# Shaping a minibinder against a DUF2119 protein

An exposed strand offers backbone hydrogen bonds that demand precise alignment, while a helix beside it mixes greasy side chains with polar and charged ones. A binder must suit both surfaces at this site on a DUF2119 domain-containing protein from Methanococcus.

Target sequence: MKIYSNSRESFPKKLFLAGIHGNESKYTSKILELLKNRLNLPDIFGNIVIIPEITKNSKYVSTLDEKYYKTNAGKILLGLIEEYRPEFYFEIHSYSKNSYFKLTELNRVNISGIPPFVDLNNGVLMASIPPALRKKFKETDFCMTLEVPNWKSHEVYDIVLEILEFGVNSINRDEMIEKIFKKYPKGAKKAKWLAEEFNLTFL

Starting 75-residue minibinder: SKEEERDRIIMEAYDEIKPILKAKAKSKKDALDAEDAGFQPIEVEVTEDELRAIIKAKGFSSDNVEDVKNMLIIV

This is the structural model for those sequences.
């Protein structure tokens, strides 16, 4: 496991994770390797920790399934959250073309108990984290899942990196949310409306 | 089962890997602070040689090195 960090002992603490389960690291780890190259910029606020790959290859278990947190990957993920106690938390996932409708359709709430992902741009999907995991965070903490299209992941690197850099450069959750609304007003309004409609935490 | 034993061995190895990563991070941070080097990023990892030493010290099979590498992506 590689861990990249800046040398700052400051708040907020920001944790960026990929390779969460299955073989998703194949499509996501490079994005976090590119993000680490930006840790020496002067606009960085807080202590930043980047782990491009929790696992390279594991049995796929959905993070929405309670059994995930009993897997080795899930235990490592929970241990990282407990140790770092981040105020900013990012999970980078990948999805196949065949999963796009399942992830974005309104009926997702009835099937999985969470709002659909919102397509921000070119198949980059945004949502919060699973509700059970979100309960480990404060209301003032920022929690985001990004899903990248695994058939064209290289084409969206700049989109994903810009969003993650909003996190790197923000002092708190409100500033991060403001940057997202400014860049993606339509998608952010939809995601907020979905969370409120189903009485779930937005980001 | 063999799968449950493998999974347990991987987590025991991770429990030894974690303090090594923390010690490396602290050492690199202390060196940067002593040099007044500013915003230099810290990269830490466990090498394959370190993993092999952990596996040997725990009395696990050398085959378990690959089990950990395939799961945790070390090196």
């Amino acid at each position: 496991m590689k861990i990249y960090s800046n040398s700052r002992e400051s708040f907020p603490k920001k944790l960026f994770l990929a390779g969460i389960h299955g073989n998703e690291s194949k499509y996501t780890s490079k994005i976090l390797e590119l993000l680490k190259n930006r840790l020496n910029l002067p606009d960085i606020f807080g202590n930043i920790v980047i782990i491009p790959e929790i696992t390279k290859n594991s049995k796929y278990v959905s993070t929405l399934d309670e059994k995930y947190y009993k897997t080795n990957a899930g235990k490592i993920l929970l241990g990282l959250i407990e140790e770092y106690r981040p105020e900013f938390y990012f999970e980078i996932h990948s999805y196949s073309k065949n999963s796009y409708f399942k992830l974005t359709e309104l009926n997702r709430v009835n099937i999985s108990g969470i709002p659909p992902f919102v397509d921000l741009n070119n198949g980059v999907l945004m949502a919060s984290i699973p509700p059970a995991l979100r309960k480990k965070f404060k209301e003032t903490d920022f929690c985001m899942t990004l899903e990248v299209p695994n058939w064209k992941s290289h084409e969206v690197y700049d989109i994903v990196l810009e969003i993650l850099e909003f996190g790197v450069n923000s002092i708190n959750r409100d500033e991060m949310i403001e940057k997202i609304f400014k860049k993606y007003p339509k998608g952010a309004k939809k995601a907020k409306w979905l969370a409120e409609e189903f009485n779930l935490t937005f980001l | 089962s063999k799968e449950e034993e493998r999974d347990r061995i991987i987590m025991e190895a991770y429990d030894e890997i974690k303090p090594i990563l923390k010690a490396k991070a602290k050492s690199k941070k202390d060196a940067l602070d002593a040099e007044d080097a500013g915003f230099q990023p810290i990269e830490v990892e466990v090498t394959e040689d370190e993993l092999r030493a952990i596996i040997k010290a725990k009395g696990f099979s050398s085959d378990n090195v690959e089990d950990v590498k395939n799961m945790l992506i070390i090196v």

All structures and binding changes here come from a computational assessment of predicted interfaces, not from measurement. Each design modifies the template, meaning the best design so far.

## Design 1: K22Y, K29R, I74F

Predicted binding is reduced by these three changes. In the template's first helix, Lys22 forms a salt bridge with target Glu83, and Lys29 lies against target Ser7 and Glu9. Binder Ile74, in the terminal loop, only grazes target Met1. Tyrosine cannot keep the salt bridge, a possible cause, but the variant's placement is too uncertain to tell.

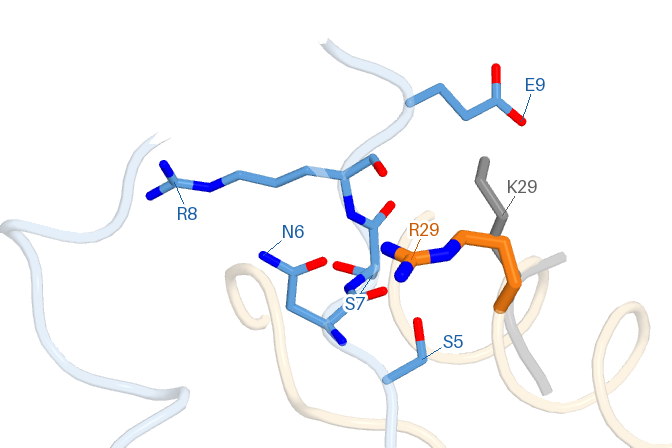
K29R overlaid on the template's pose near target Ser7 and Glu9, with the old side chain gray, the new one orange and target residues blue. Only one of the repeated predictions is pictured each time, with dashes for its possible hydrogen bonds; the discussion ignores those that don't recur across predictions.

## Design 2: I42V, N70E, I74V

This combination is a poorer predicted binder. The template's strand residue Ile42 pairs its backbone with target Ser5, and Asn70, in the fourth helix, does likewise with target Asn57. Backbone bonds can survive substitution in principle, but no reliable pose emerges to show whether these do.

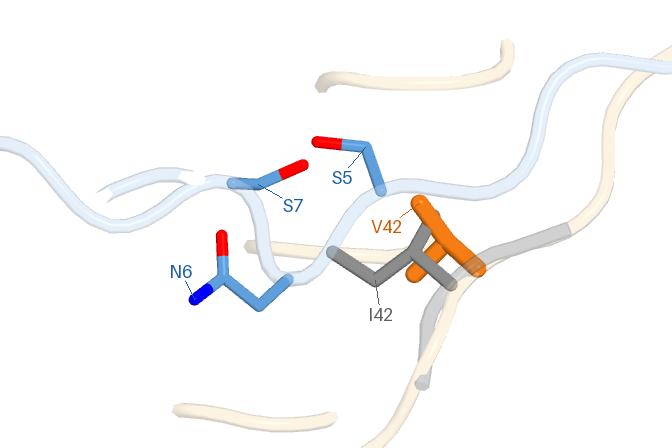
I42V beside target Ser5, Asn6 and Ser7.

## Design 3: V44W, M71K, I74W

These changes are predicted to destabilize the complex. Val44 in the binder's strand rests on target Ile3, while Met71 in its fourth helix nestles against target Thr55, Asn72 and Ala73. Tryptophan might crowd the strand and lysine might bury a charge, although the variant cannot be placed with confidence.

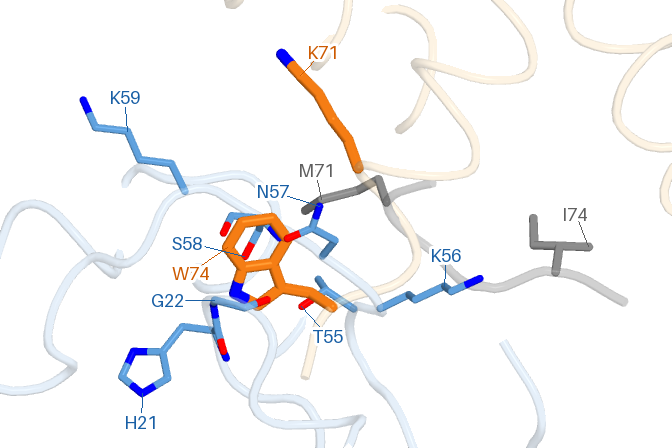
M71K and I74W overlaid on the template's pose near target Thr55, Lys56 and Asn57.

## Design 4: K29A, V44G, I74K

The result is a predicted loss, with no dependable geometry. Alanine lacks the reach of binder Lys29, and glycine removes the side chain that meets target Ile3. Every design so far alters binder Ile74, but never alone, so its importance remains unclear.

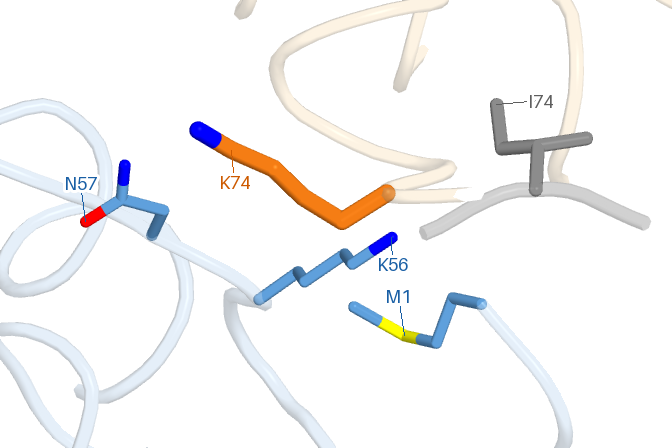
I74K overlaid on the template's pose near target Met1, Lys56 and Asn57.

## Design 5: F39K, V65F, I73P

Predicted binding is greatly improved, and all three changes enter the template. In the binder's terminal loop, Pro73 keeps isoleucine's backbone bond to target Met1 and its contact with Glu53, while trading target Lys56 for packing against Met1 and Thr55. Proline's ring may hold the loop in a suitable shape.

In the binder's second helix, Phe39 lies against target Arg8 and Asn40, whereas Lys39 only brushes Asn40. Neighboring binder Gly38 gains a backbone hydrogen bond to target Arg8, and binder position 65 makes no lasting contact before or after. No single change can claim the gain.

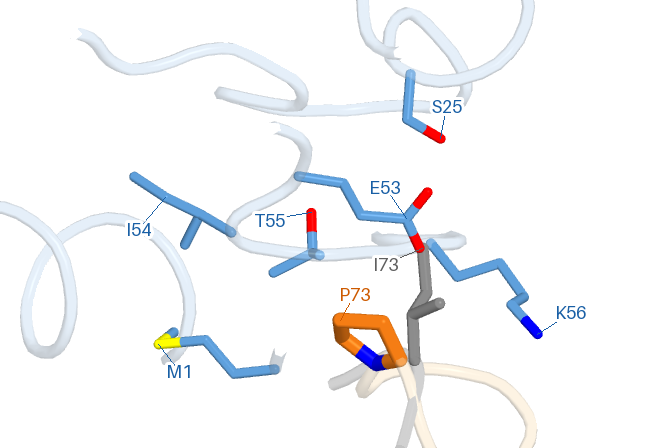
I73P among target Met1, Glu53, Thr55 and Lys56.

## Design 6: Y14W

This single change gives a large predicted loss. Tyr14, in the binder's first helix, sits against target Met1 and Ile76. With tryptophan, no convincing pose is found, which suggests that the larger double ring does not fit this space.

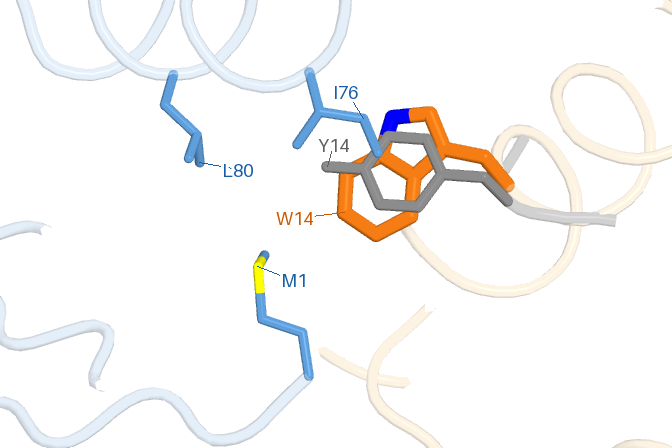
Y14W beside target Met1, Ile76 and Leu80.

## Design 7: M71F

M71F is predicted to stabilize the complex greatly and is carried forward. Binder Phe71 retains methionine's contacts with target Thr55, Asn72 and Ala73, along with the backbone bond to Lys56. It also reaches target Ser58 and Ile76 and adds a backbone hydrogen bond to Thr55. A broad, rigid ring probably fills this space better than a flexible chain. Farther away, binder Glu43 gains a salt bridge with target Lys36.

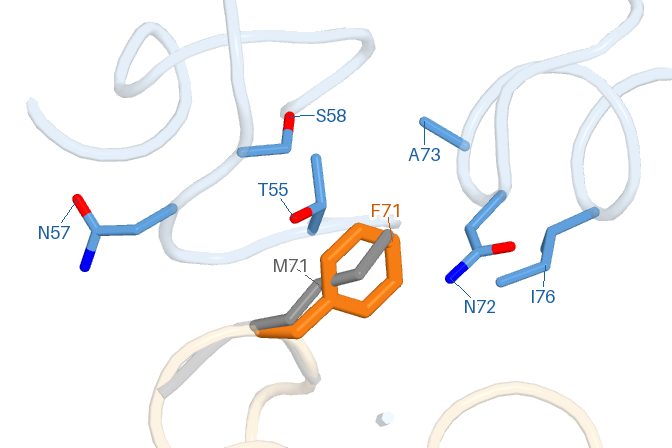
M71F among target Thr55, Ser58, Asn72, Ala73 and Ile76.

## Design 8: G38S, K39Y, F71H

This is a much poorer predicted binder. Binder His71 hydrogen-bonds to the backbone of target Lys56 and Asn57 but loses phenylalanine's packing, so a smaller, polar ring seems a poor substitute. Binder Ser38 also gives up glycine's backbone bond, made to target Ser7 in this template, and binder Tyr39 merely skims target Leu41.

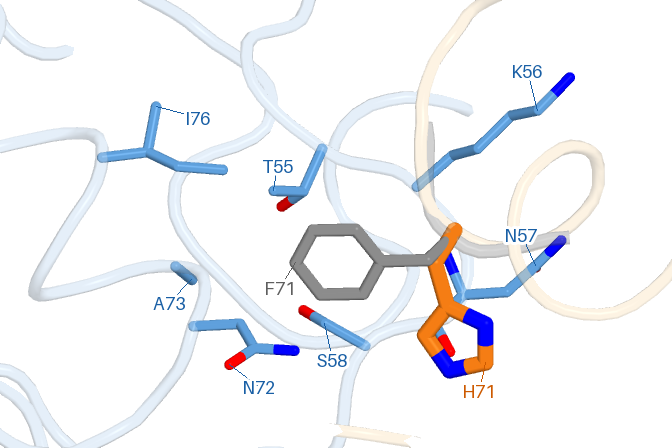
F71H near target Lys56, Asn57, Asn72 and Ile76.

## Design 9: L21P, Q40D, F71Y

Predicted binding is sharply reduced, and the variant's position is unresolved. Binder Leu21 and Gln40 touch the target only lightly, but proline at 21 could break the first helix. Tyrosine at 71 adds a hydroxyl that may lack room or a partner. The effects cannot be separated.

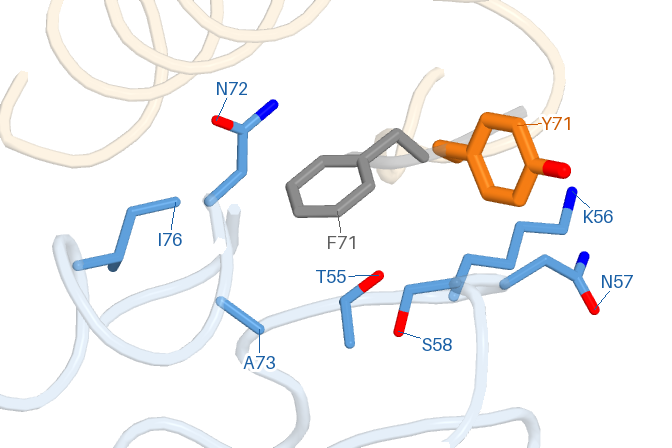
F71Y overlaid on the template's pose near target Thr55, Ser58 and Ile76.

## Design 10: A37L, K69D, N70S

A large predicted loss follows these changes. Binder Ala37 has no steady target partner and Lys69 scarcely meets target Lys56, but binder Asn70 bonds to target Asn57 through both backbone and side chain. Serine may be too short to do both, though there is no trustworthy pose to check.

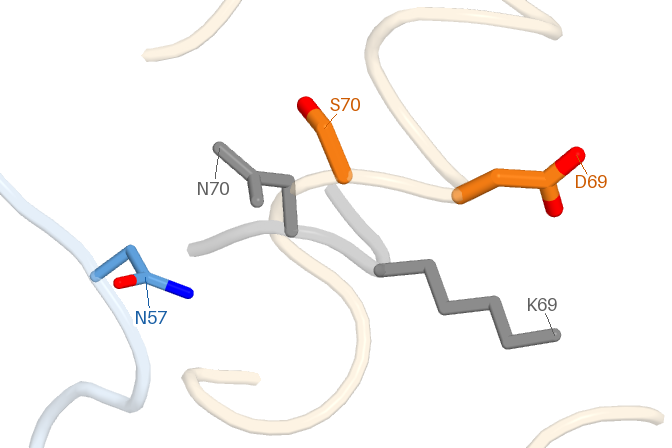
N70S and K69D overlaid on the template's pose beside target Asn57.

## Design 11: E43L, E45D, F71L

Together these are predicted to destabilize the complex severely. Leucine at binder position 43 cannot form the salt bridge with target Lys36, aspartate at 45 has less reach toward target Lys2, and leucine at 71 lacks the ring's flat surface. With the docking uncertain, each remains a candidate cause.

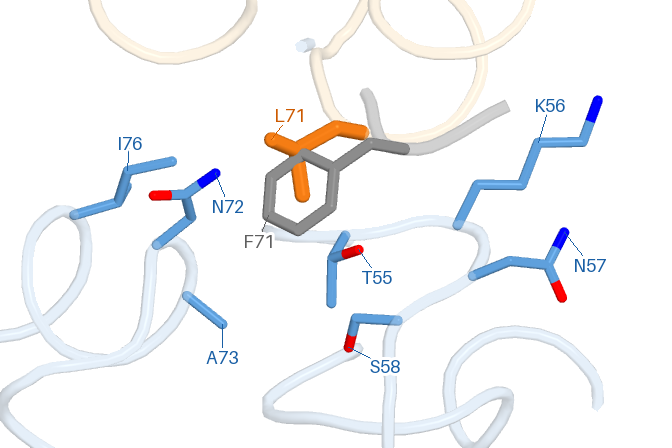
F71L overlaid on the template's pose near target Thr55, Asn72 and Ile76.

## Design 12: V44G

On its own, V44G makes a far poorer predicted binder with no clear placement. Binder Val44 both pairs its backbone with target Ile3 and presses against it. Glycine keeps the backbone atoms, so the likely costs are lost hydrophobic contact and a floppier strand.

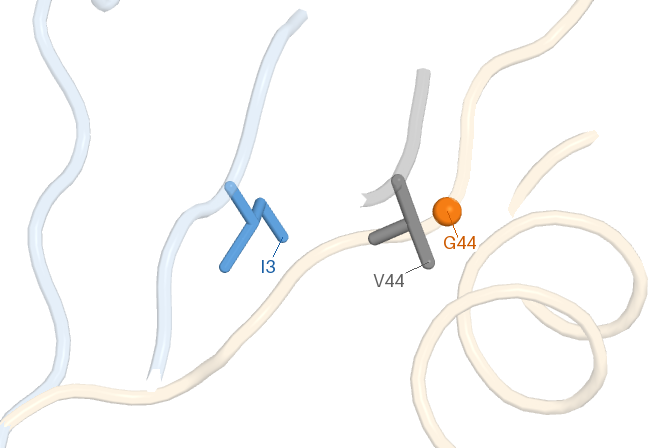
V44G overlaid on the template's pose beside target Ile3.

## Design 13: K29R, L72E, P73H

Predicted binding is greatly reduced, and the bound arrangement is uncertain. Histidine removes the binder's proline constraint beside target Met1 and Glu53, while glutamate at 72 brings charge near target Ile54 and Ile76. Either could hurt. Arginine could in principle preserve binder Lys29's salt bridge with target Glu9, but its effect is not isolated.

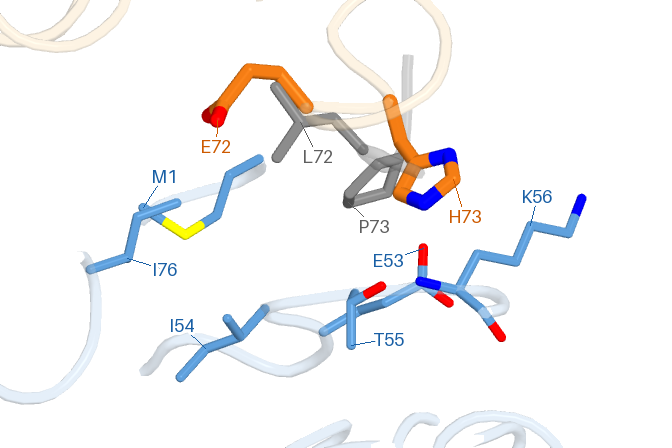
P73H and L72E near target Met1, Glu53, Ile54 and Ile76.

## Design 14: M11Q

M11Q brings a predicted loss. Met11, in the binder's first helix, lies across target Asn72 and Ile76. Glutamine replaces that packing with a hydrogen bond to Asn72, which apparently does not repay the lost nonpolar contact.

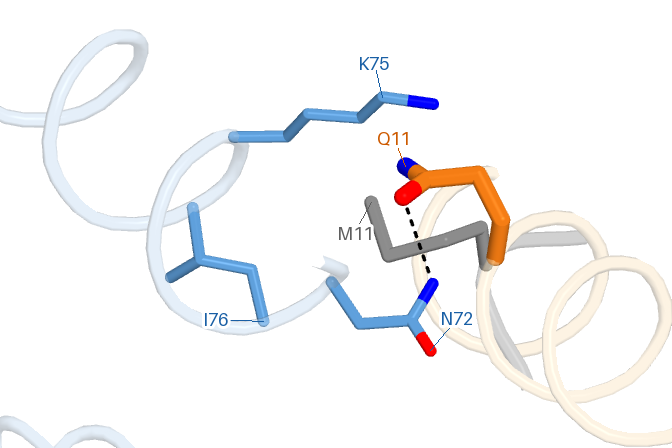
M11Q beside target Asn72, Lys75 and Ile76.

## Design 15: K18F, G38S, G59N

This design is a better predicted binder and becomes the template. In the binder's first helix, Lys18 has no stable target contact, whereas Phe18 settles against target Leu80, Glu83 and Tyr84. Nearby, binder Leu21 and Lys22 gain packing against target Ile3 and Glu83, respectively, though binder Phe71 loses its contact with target Ala73 and its hydrogen bond to Thr55.

Neither Ser38 nor Asn59 of the binder engages the target steadily. The new ring is therefore a plausible source of the gain, but it is never tested alone.

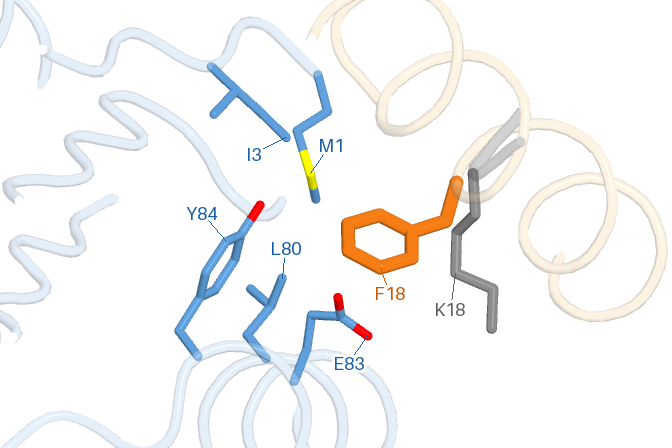
K18F near target Leu80, Glu83 and Tyr84.

## The final design

Design 15 is the best overall and a far better predicted binder than the start. It carries K18F, G38S, F39K, G59N, V65F, M71F and I73P.

Final sequence: SKEEERDRIIMEAYDEIFPILKAKAKSKKDALDAEDASKQPIEVEVTEDELRAIIKAKNFSSDNFEDVKNFLPIV

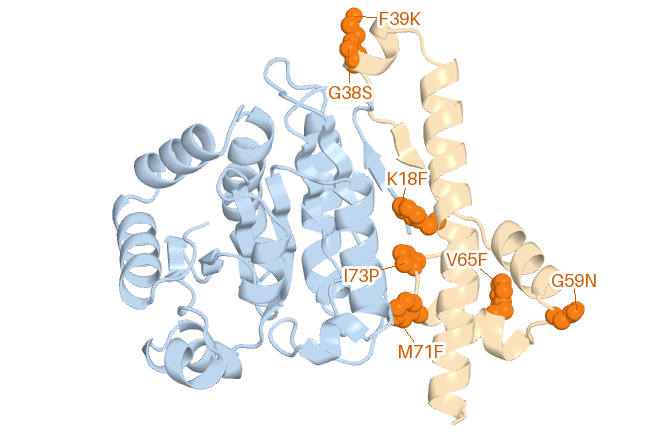
The final complex, with the target pale blue, the binder pale orange and side chains that differ from the start as orange spheres.

## What this target wants

The predictions favor backbone pairing supported by well-fitted nonpolar side chains. Single changes give the clearest evidence: the binder does better with phenylalanine at 71, tyrosine at 14 and methionine at 11, all touching target Ile76, and with valine at 44 against target Ile3.

Grouped changes more tentatively favor an aromatic ring at binder position 18, proline at 73 and asparagine at 70. Binder Lys22, Lys29 and Glu43 supply charges that complement target Glu83, Glu9 and Lys36, respectively.

The predictions disfavor glycine at binder position 44, tryptophan at 14 and glutamine at 11. Every replacement of binder Phe71 also fares poorly, though always alongside other changes.